The target is a bacterial MIP18 family-like domain-containing protein.

Target sequence: MSGGSDARPEVTEAQVRQALRTVFDPELGISVIELGLIYGIDIRNGAVKITMTLTTPGCPIHDVMPGWVREAVMPIPGVERVEVDITFDPPWTPDRISLPPSR

Starting binder: SFERAILRKARRIGRRKGYSAKDVREVENILRAVAALGIETLPELKRAVKKAWEKYRNAARTSSELLLLIYILMVLVQMLKELERLLEQ

Predicted complex (target, then binder):
């Protein structure tokens, strides 16, 4: 029978980035996307791997952010598991910030 | 002016978050040094902000120094926001 309605929805990088725009740094008030914290998104079927960094390694406030990233991506239709890898290579710098015009 | 607007925001952040007078002076010095460059474009500001950040990030070791990095970053974000606002006019 047709598998169209039963097939796992395809997860796209655009969908993942849209969800991540809802994840904010609580001190800076801008999203992980705007901060340039997301170094890579790898999608294989229902498995999403996000490679990200932190602005300030060792700050306890920022240690919870990878969990927030996982929680934002997990509900996307077609996502079955989310892995978040933290790296500091290259070290994050503020020139990665992209603040699109928004009111 | 750009410098005056950011100095006011930097002082407000320092007061609200409870940073020491020494930390506020350090952030003011960074801001003045960046402002003195006469930056008019977003790419120029981003390069200056990166250079300032790297100096402090590479030196920070203690919890107190890590907290200062957060303050520096709050102010650098305000500089980026303010320049973008001015360029929209």
């Amino acid at each position: 029978m047709s598998g169209g309605s039963d097939a796992r929805p395809e997860v796209t990088e655009a969908q993942v980035r849209q969800a991540l725009r809802t994840v904010f740094d609580p001190e800076l008030g801008i999203s992980v996307i705007e901060l340039g914290l997301i170094y890579g998104i790898d999608i294989r079927n229902g498995a999403v791997k996000i490679t990200m960094t932190l602005t300030t390694p060792g700050c306890p406030i920022h240690d919870v952010m990878p969990g927030w990233v996982r929680e934002a991506v997990m509900p996307i239709p077609g996502v079955e598991r989310v892995e978040v890898d933290i790296t500091f290579d290259p070290p994050w710098t503020p020139d990665r910030i992209s603040l699109p015009p928004s009111r | 002016s750009f410098e005056r607007a950011i100095l006011r925001k930097a002082r407000r952040i320092g007061r609200r978050k409870g940073y020491s007078a020494k930390d506020v002076r350090e952030v003011e010095n960074i801001l003045r040094a960046v402002a003195a460059l006469g930056i008019e474009t977003l790419p120029e500001l981003k390069r200056a902000v990166k250079k300032a950040w790297e100096k402090y990030r590479n030196a920070a070791r203690t919890s107190s120094e890590l907290l200062l990095l957060i303050y520096i970053l709050m102010v650098l974000v305000q500089m980026l926001k303010e320049l973008e606002r001015l360029l929209e006019q």

All structures and binding outcomes here were predicted, with no experimental measurement behind them.

## Round 1: E84V

Per the model, E84V probably impaired recognition of the target severely. In the parent, Glu84 on binder helix 4 only grazed target Leu99, Pro100 and Pro101, yet the valine variant could not be placed reliably on the target. Such light contacts do not explain the loss, though valine's poorer fit in a helix may have contributed.

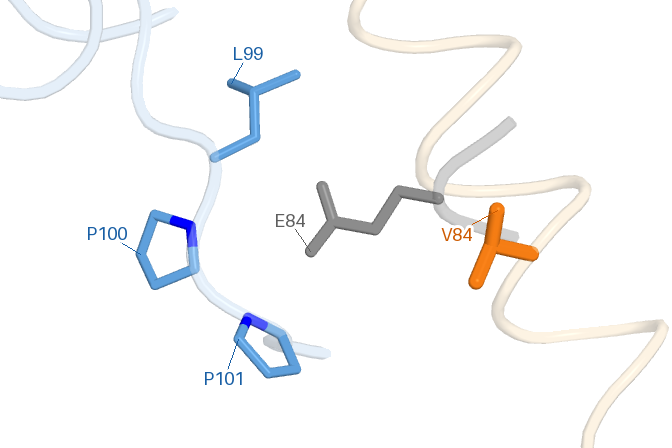
E84V overlaid on the parent's pose, with the old side chain in gray, the new one in orange, and target Leu99, Pro100 and Pro101 in blue. Each close-up shows one of several predicted models, with close polar atoms joined by dashes; a bond that most other predictions lack is treated as absent in the text.

## Round 2: E88Q

With E88Q, the binder was predicted to bind less avidly. Glu88 on helix 4 had just brushed target Pro101, whereas glutamine settled against both Pro101 and Ser102. Elsewhere, binder Arg57 lost its hydrogen bond to the backbone of target Trp92. That loss, or the missing charge, may have outweighed the added packing, and the change was dropped.

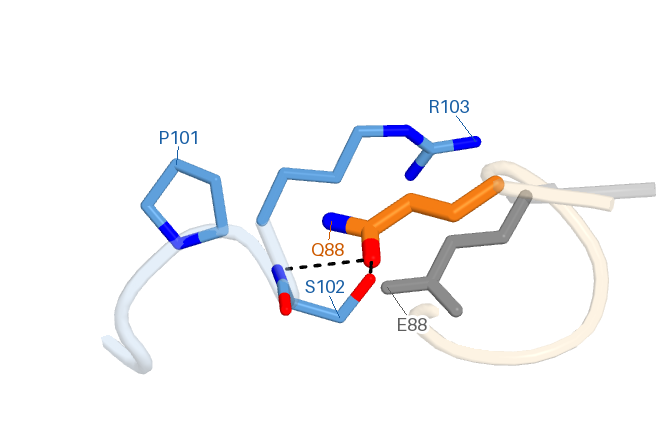
E88Q beside target Pro101, Ser102 and Arg103.

## Round 3: M74K

M74K appeared to impair binding in the model. Met74 on helix 4 lay against target Glu27 and Leu28. Lysine kept both contacts and added a salt bridge and a backbone hydrogen bond to Glu27, but Lys17 on binder helix 1 lost its own bridge to that glutamate. The variant probably traded one ion pair for another while putting a charge beside a hydrophobic leucine. Methionine stayed.

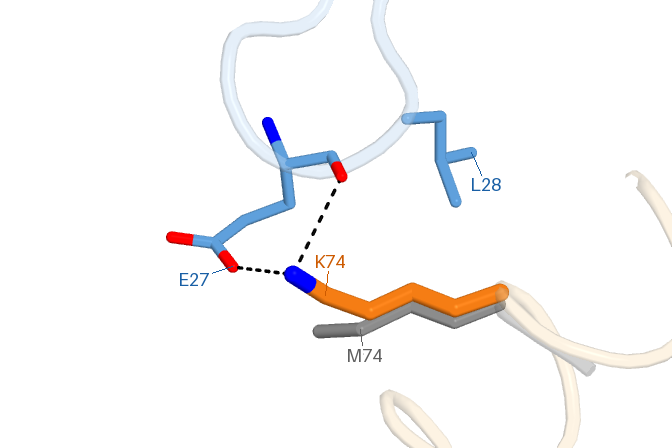
M74K with target Glu27 and Leu28.

## Round 4: L69N

According to the model, L69N probably did serious harm to recognition. Leu69 on helix 4 made only glancing contact with target Thr56, but asparagine left no convincing bound arrangement. The contacts alone do not account for this; a short polar residue may have unsettled the helix or its packing.

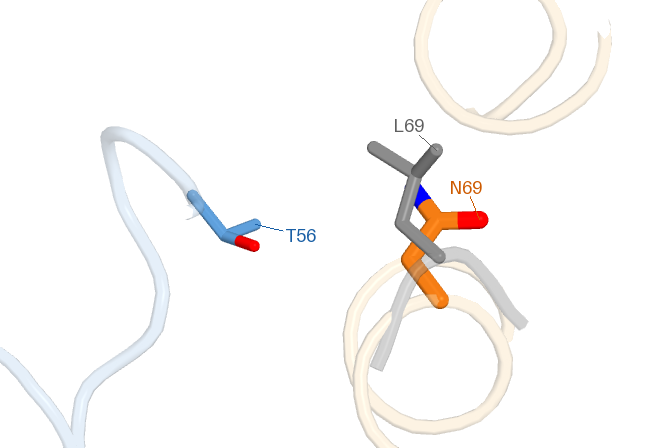
L69N next to target Thr56.

## Round 5: K46A

With K46A, the binder was expected to bind far less avidly. Lys46 on helix 3 rested against target Asp95 and hydrogen-bonded to the backbone of Ile97. Alanine has neither the reach nor a side-chain donor, which may be why the model found no dependable complex.

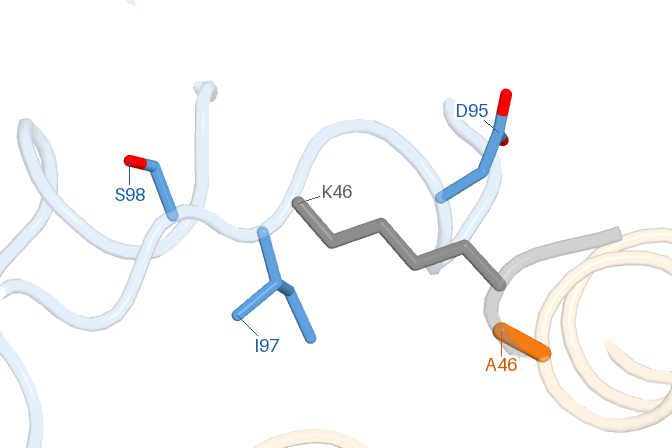
K46A overlaid on the parent's pose, near target Asp95, Ile97 and Ser98.

## Round 6: K46N

K46N also appeared to weaken predicted binding greatly, and the binder's placement became uncertain. Asparagine can donate a hydrogen bond, so polarity alone seemed insufficient. Lysine's length, and perhaps its charge near target Asp95, probably mattered for engaging the Ile97 backbone.

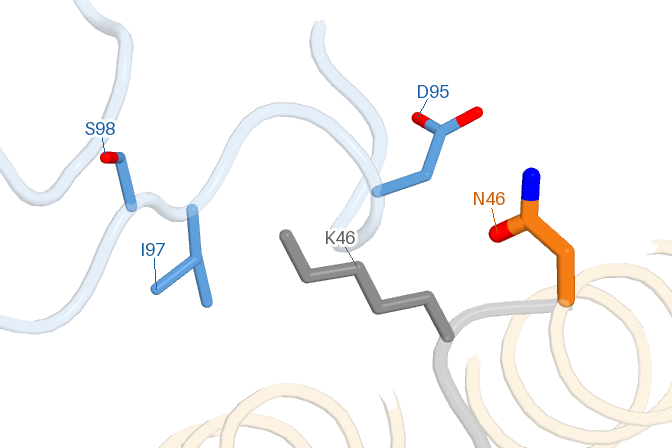
K46N with target Asp95, Ile97 and Ser98.

## Round 7: R57W

Per the model, R57W probably impaired recognition badly. Arg57 on binder helix 3 had hydrogen-bonded to the backbone of target Trp92, and with tryptophan no trustworthy binding mode emerged. A rigid, bulky indole presumably could not go where the flexible arginine had gone.

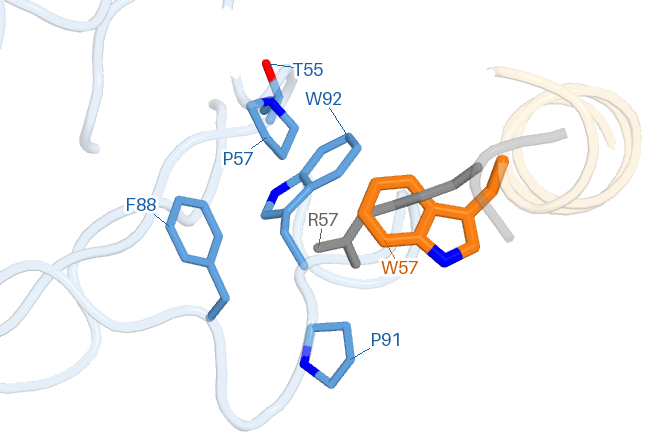
R57W among target Thr55, Pro57, Phe88, Pro91 and Trp92.

## Round 8: W53I

With W53I, the computed binding was far weaker. Trp53 on helix 3 spread across target Trp92, Thr93 and Pro94, while the isoleucine variant had no well-defined position on the target. Aromatic rings pair well with proline and with other rings, and a smaller aliphatic group probably could not supply that broad face.

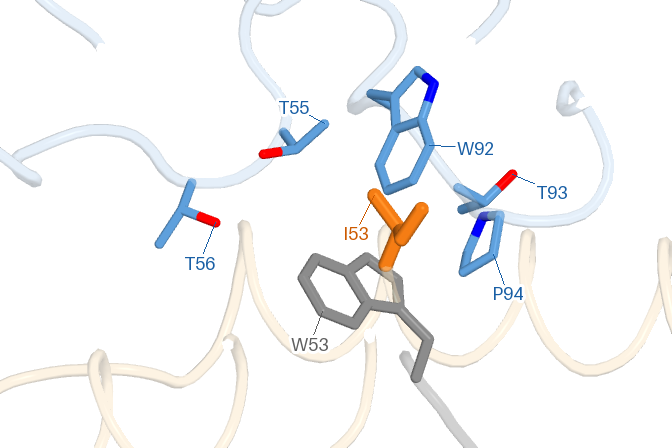
W53I overlaid on the parent's pose, with target Thr55, Thr56, Trp92, Thr93 and Pro94.

## Round 9: K46G

K46G appeared to impair modelled binding severely, so the starting design remained the parent. No reliable complex was predicted without the side chain that had reached target Asp95 and Ile97. Glycine can loosen a helix, but helix-friendly alanine had also fared very poorly, as had asparagine, pointing to loss of the lysine as the shared cause.

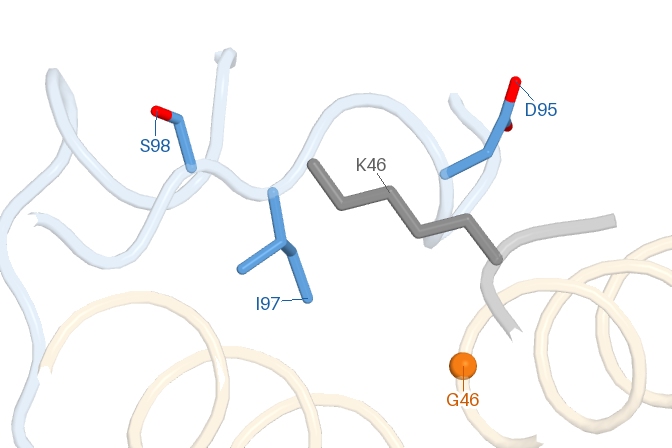
K46G overlaid on the parent's pose, beside target Asp95, Ile97 and Ser98.

## Round 10: I70R

Per the model, I70R probably enhanced recognition greatly, and this variant became the parent. Ile70 on helix 4 had leaned against target Glu27 and Cys59. Arginine formed salt bridges with target Asp25 and Glu27, hydrogen-bonded to Thr55, and lay along Thr56 and Cys59. Binder Leu73 lost touch with target Pro94, apparently a small price. The likely reason for the gain is that an acidic loop, previously faced with hydrocarbon at this position, now had a cation able to engage both carboxylates.

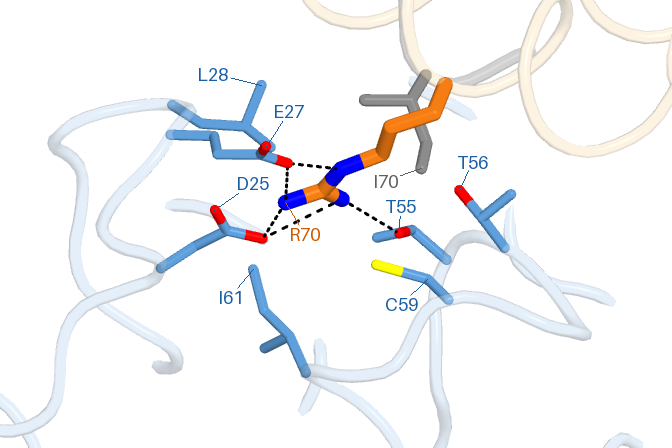
I70R among target Asp25, Glu27, Leu28, Thr55, Thr56, Cys59 and Ile61.

## Round 11: L69H

With L69H, the binder was predicted to bind far less avidly than its new parent. Leu69 now sat against target Thr56, and histidine kept no consistent contact there. Binder Leu73 regained target Pro94, but that did not compensate. Together with L69N, this suggested that the position needs a nonpolar side chain, perhaps to cover the threonine's methyl group.

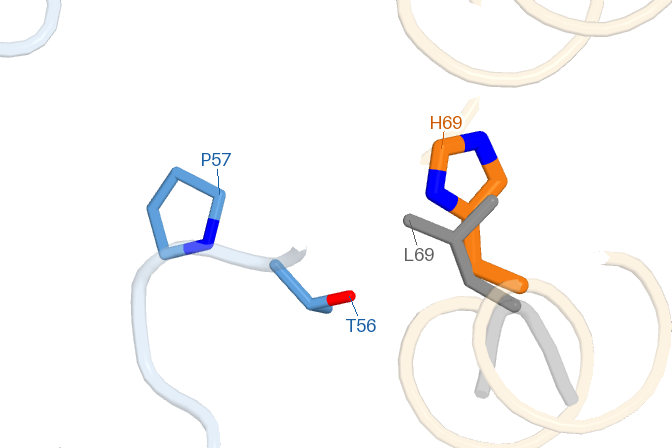
L69H near target Thr56 and Pro57.

## Round 12: W53S

W53S appeared to cause a large loss of predicted binding. In this parent, Trp53 covered target Thr55, Trp92, Thr93 and Pro94 and hydrogen-bonded to the Trp92 backbone; serine held on to none of them. Binder Val49, Glu54 and Leu73 also parted from target Pro94, Thr93 and Thr55, respectively, although binder Leu76 picked up Pro94. The indole therefore seemed to seat its neighbours as well as itself, and it was retained.

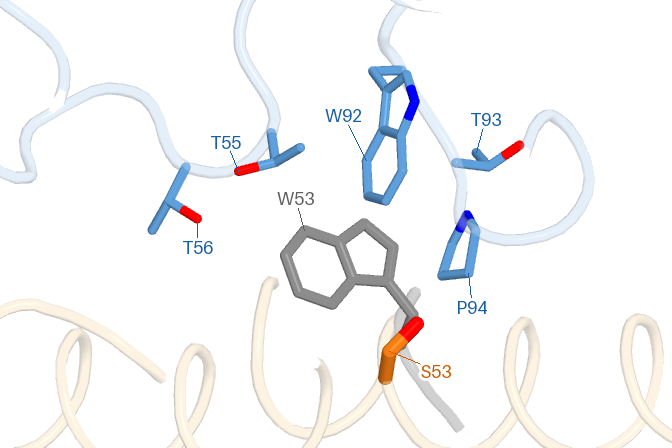
W53S with target Thr55, Thr56, Trp92, Thr93 and Pro94.

## Round 13: L76I

According to the model, L76I probably enhanced recognition, and it was carried forward alongside I70R. Leu76 on helix 4 had no persistent contact with the target, whereas isoleucine fitted against target Pro94. The two residues are isomers, so the benefit probably came from shape, with branching nearer the backbone bringing hydrocarbon up to the proline ring.

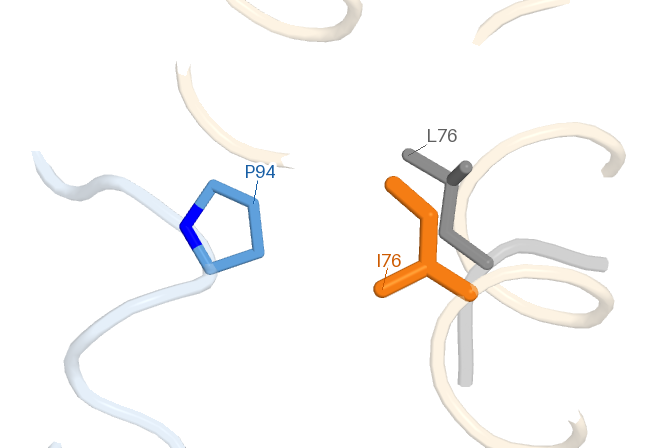
L76I beside target Pro94.

## Round 14: L69M

With L69M, the binder was expected to bind much as before, and the parent stood. Methionine rested against target Thr56 just as leucine had. Set beside asparagine and histidine, this suggested that hydrophobic character mattered more here than exact shape.

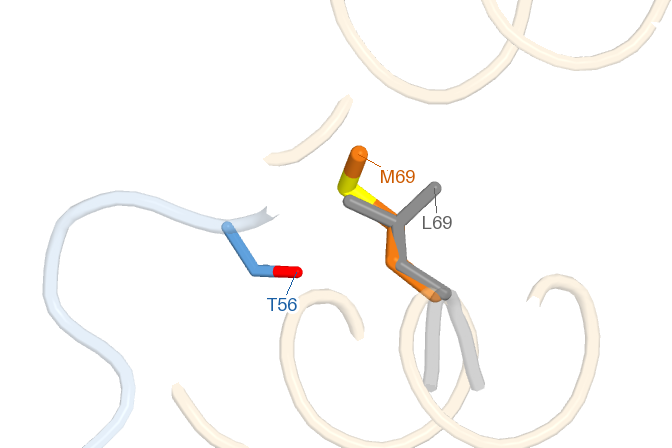
L69M next to target Thr56.

## Round 15: M74L

M74L appeared to have no real effect on predicted binding and was not kept. Met74 touched target Leu28 in this parent, and leucine reached Glu27 as well. Binder Lys17 regained its salt bridge to Glu27, while binder Arg70 gained packing against that glutamate but lost its hydrogen bond to target Thr55. These shifts may have cancelled out.

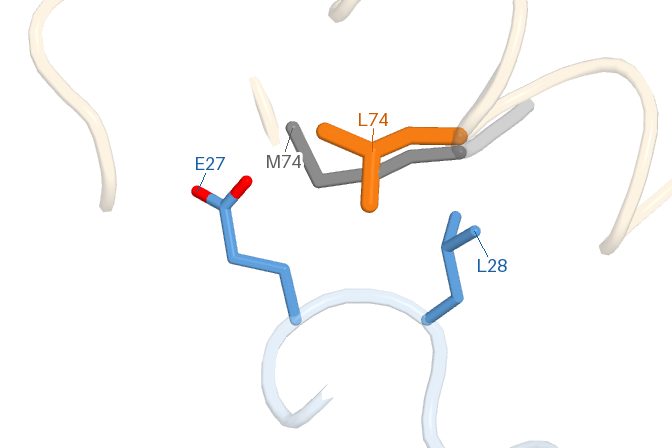
M74L with target Glu27 and Leu28.

## Round 16: V49L

Per the model, V49L probably left recognition intact. Val49 on helix 3 sat against target Pro94, which the larger leucine only skimmed, while binder Arg57 gained contact with target Pro91. The extra bulk seemed to redistribute packing without improving it, so valine stayed.

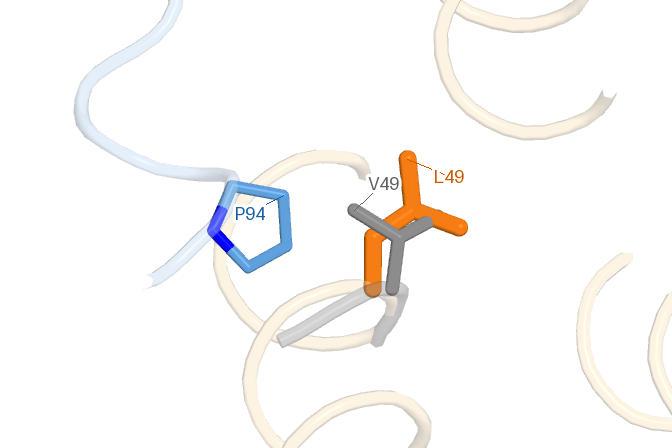
V49L beside target Pro94.

## The resulting design

The best design of the series carried I70R and L76I, and was predicted to bind far better than the starting binder.

Final sequence: SFERAILRKARRIGRRKGYSAKDVREVENILRAVAALGIETLPELKRAVKKAWEKYRNAARTSSELLLLRYILMVIVQMLKELERLLEQ

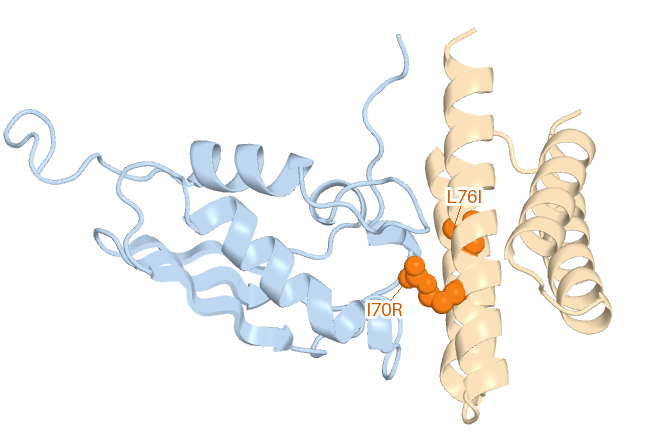
The whole final complex, with the target in pale blue, the binder in pale orange, and the changed side chains, Arg70 and Ile76, as orange spheres.

## What this target wants

The predictions favored a binder that used helices 3 and 4 to grip both the target's acidic loop and its stretch from Trp92 onward. At the loop, they favored arginine at binder position 70, long and positive enough to pair with target Asp25 and Glu27. Along the other stretch, they favored a broad tryptophan at 53 over target Trp92 to Pro94, isoleucine at 76 against Pro94, and lysine at 46 reaching Asp95 and the Ile97 backbone.

Hydrophobic residues supported these anchors with some latitude: leucine or methionine at binder positions 69 and 74, and valine or leucine at 49. Binder Leu73, Val77 and Leu80 also met nonpolar target residues, including Leu28, Ile30 and Ile97, but were never varied.

The predictions argued against shortening binder Lys46, shrinking Trp53, making position 69 polar, or replacing Arg57 with tryptophan. They also favored keeping Glu84 and Glu88, for reasons the contacts left unclear. Positive charge near the acidic loop needed careful placement, since arginine at 70 greatly improved predicted binding while lysine at 74 weakened it.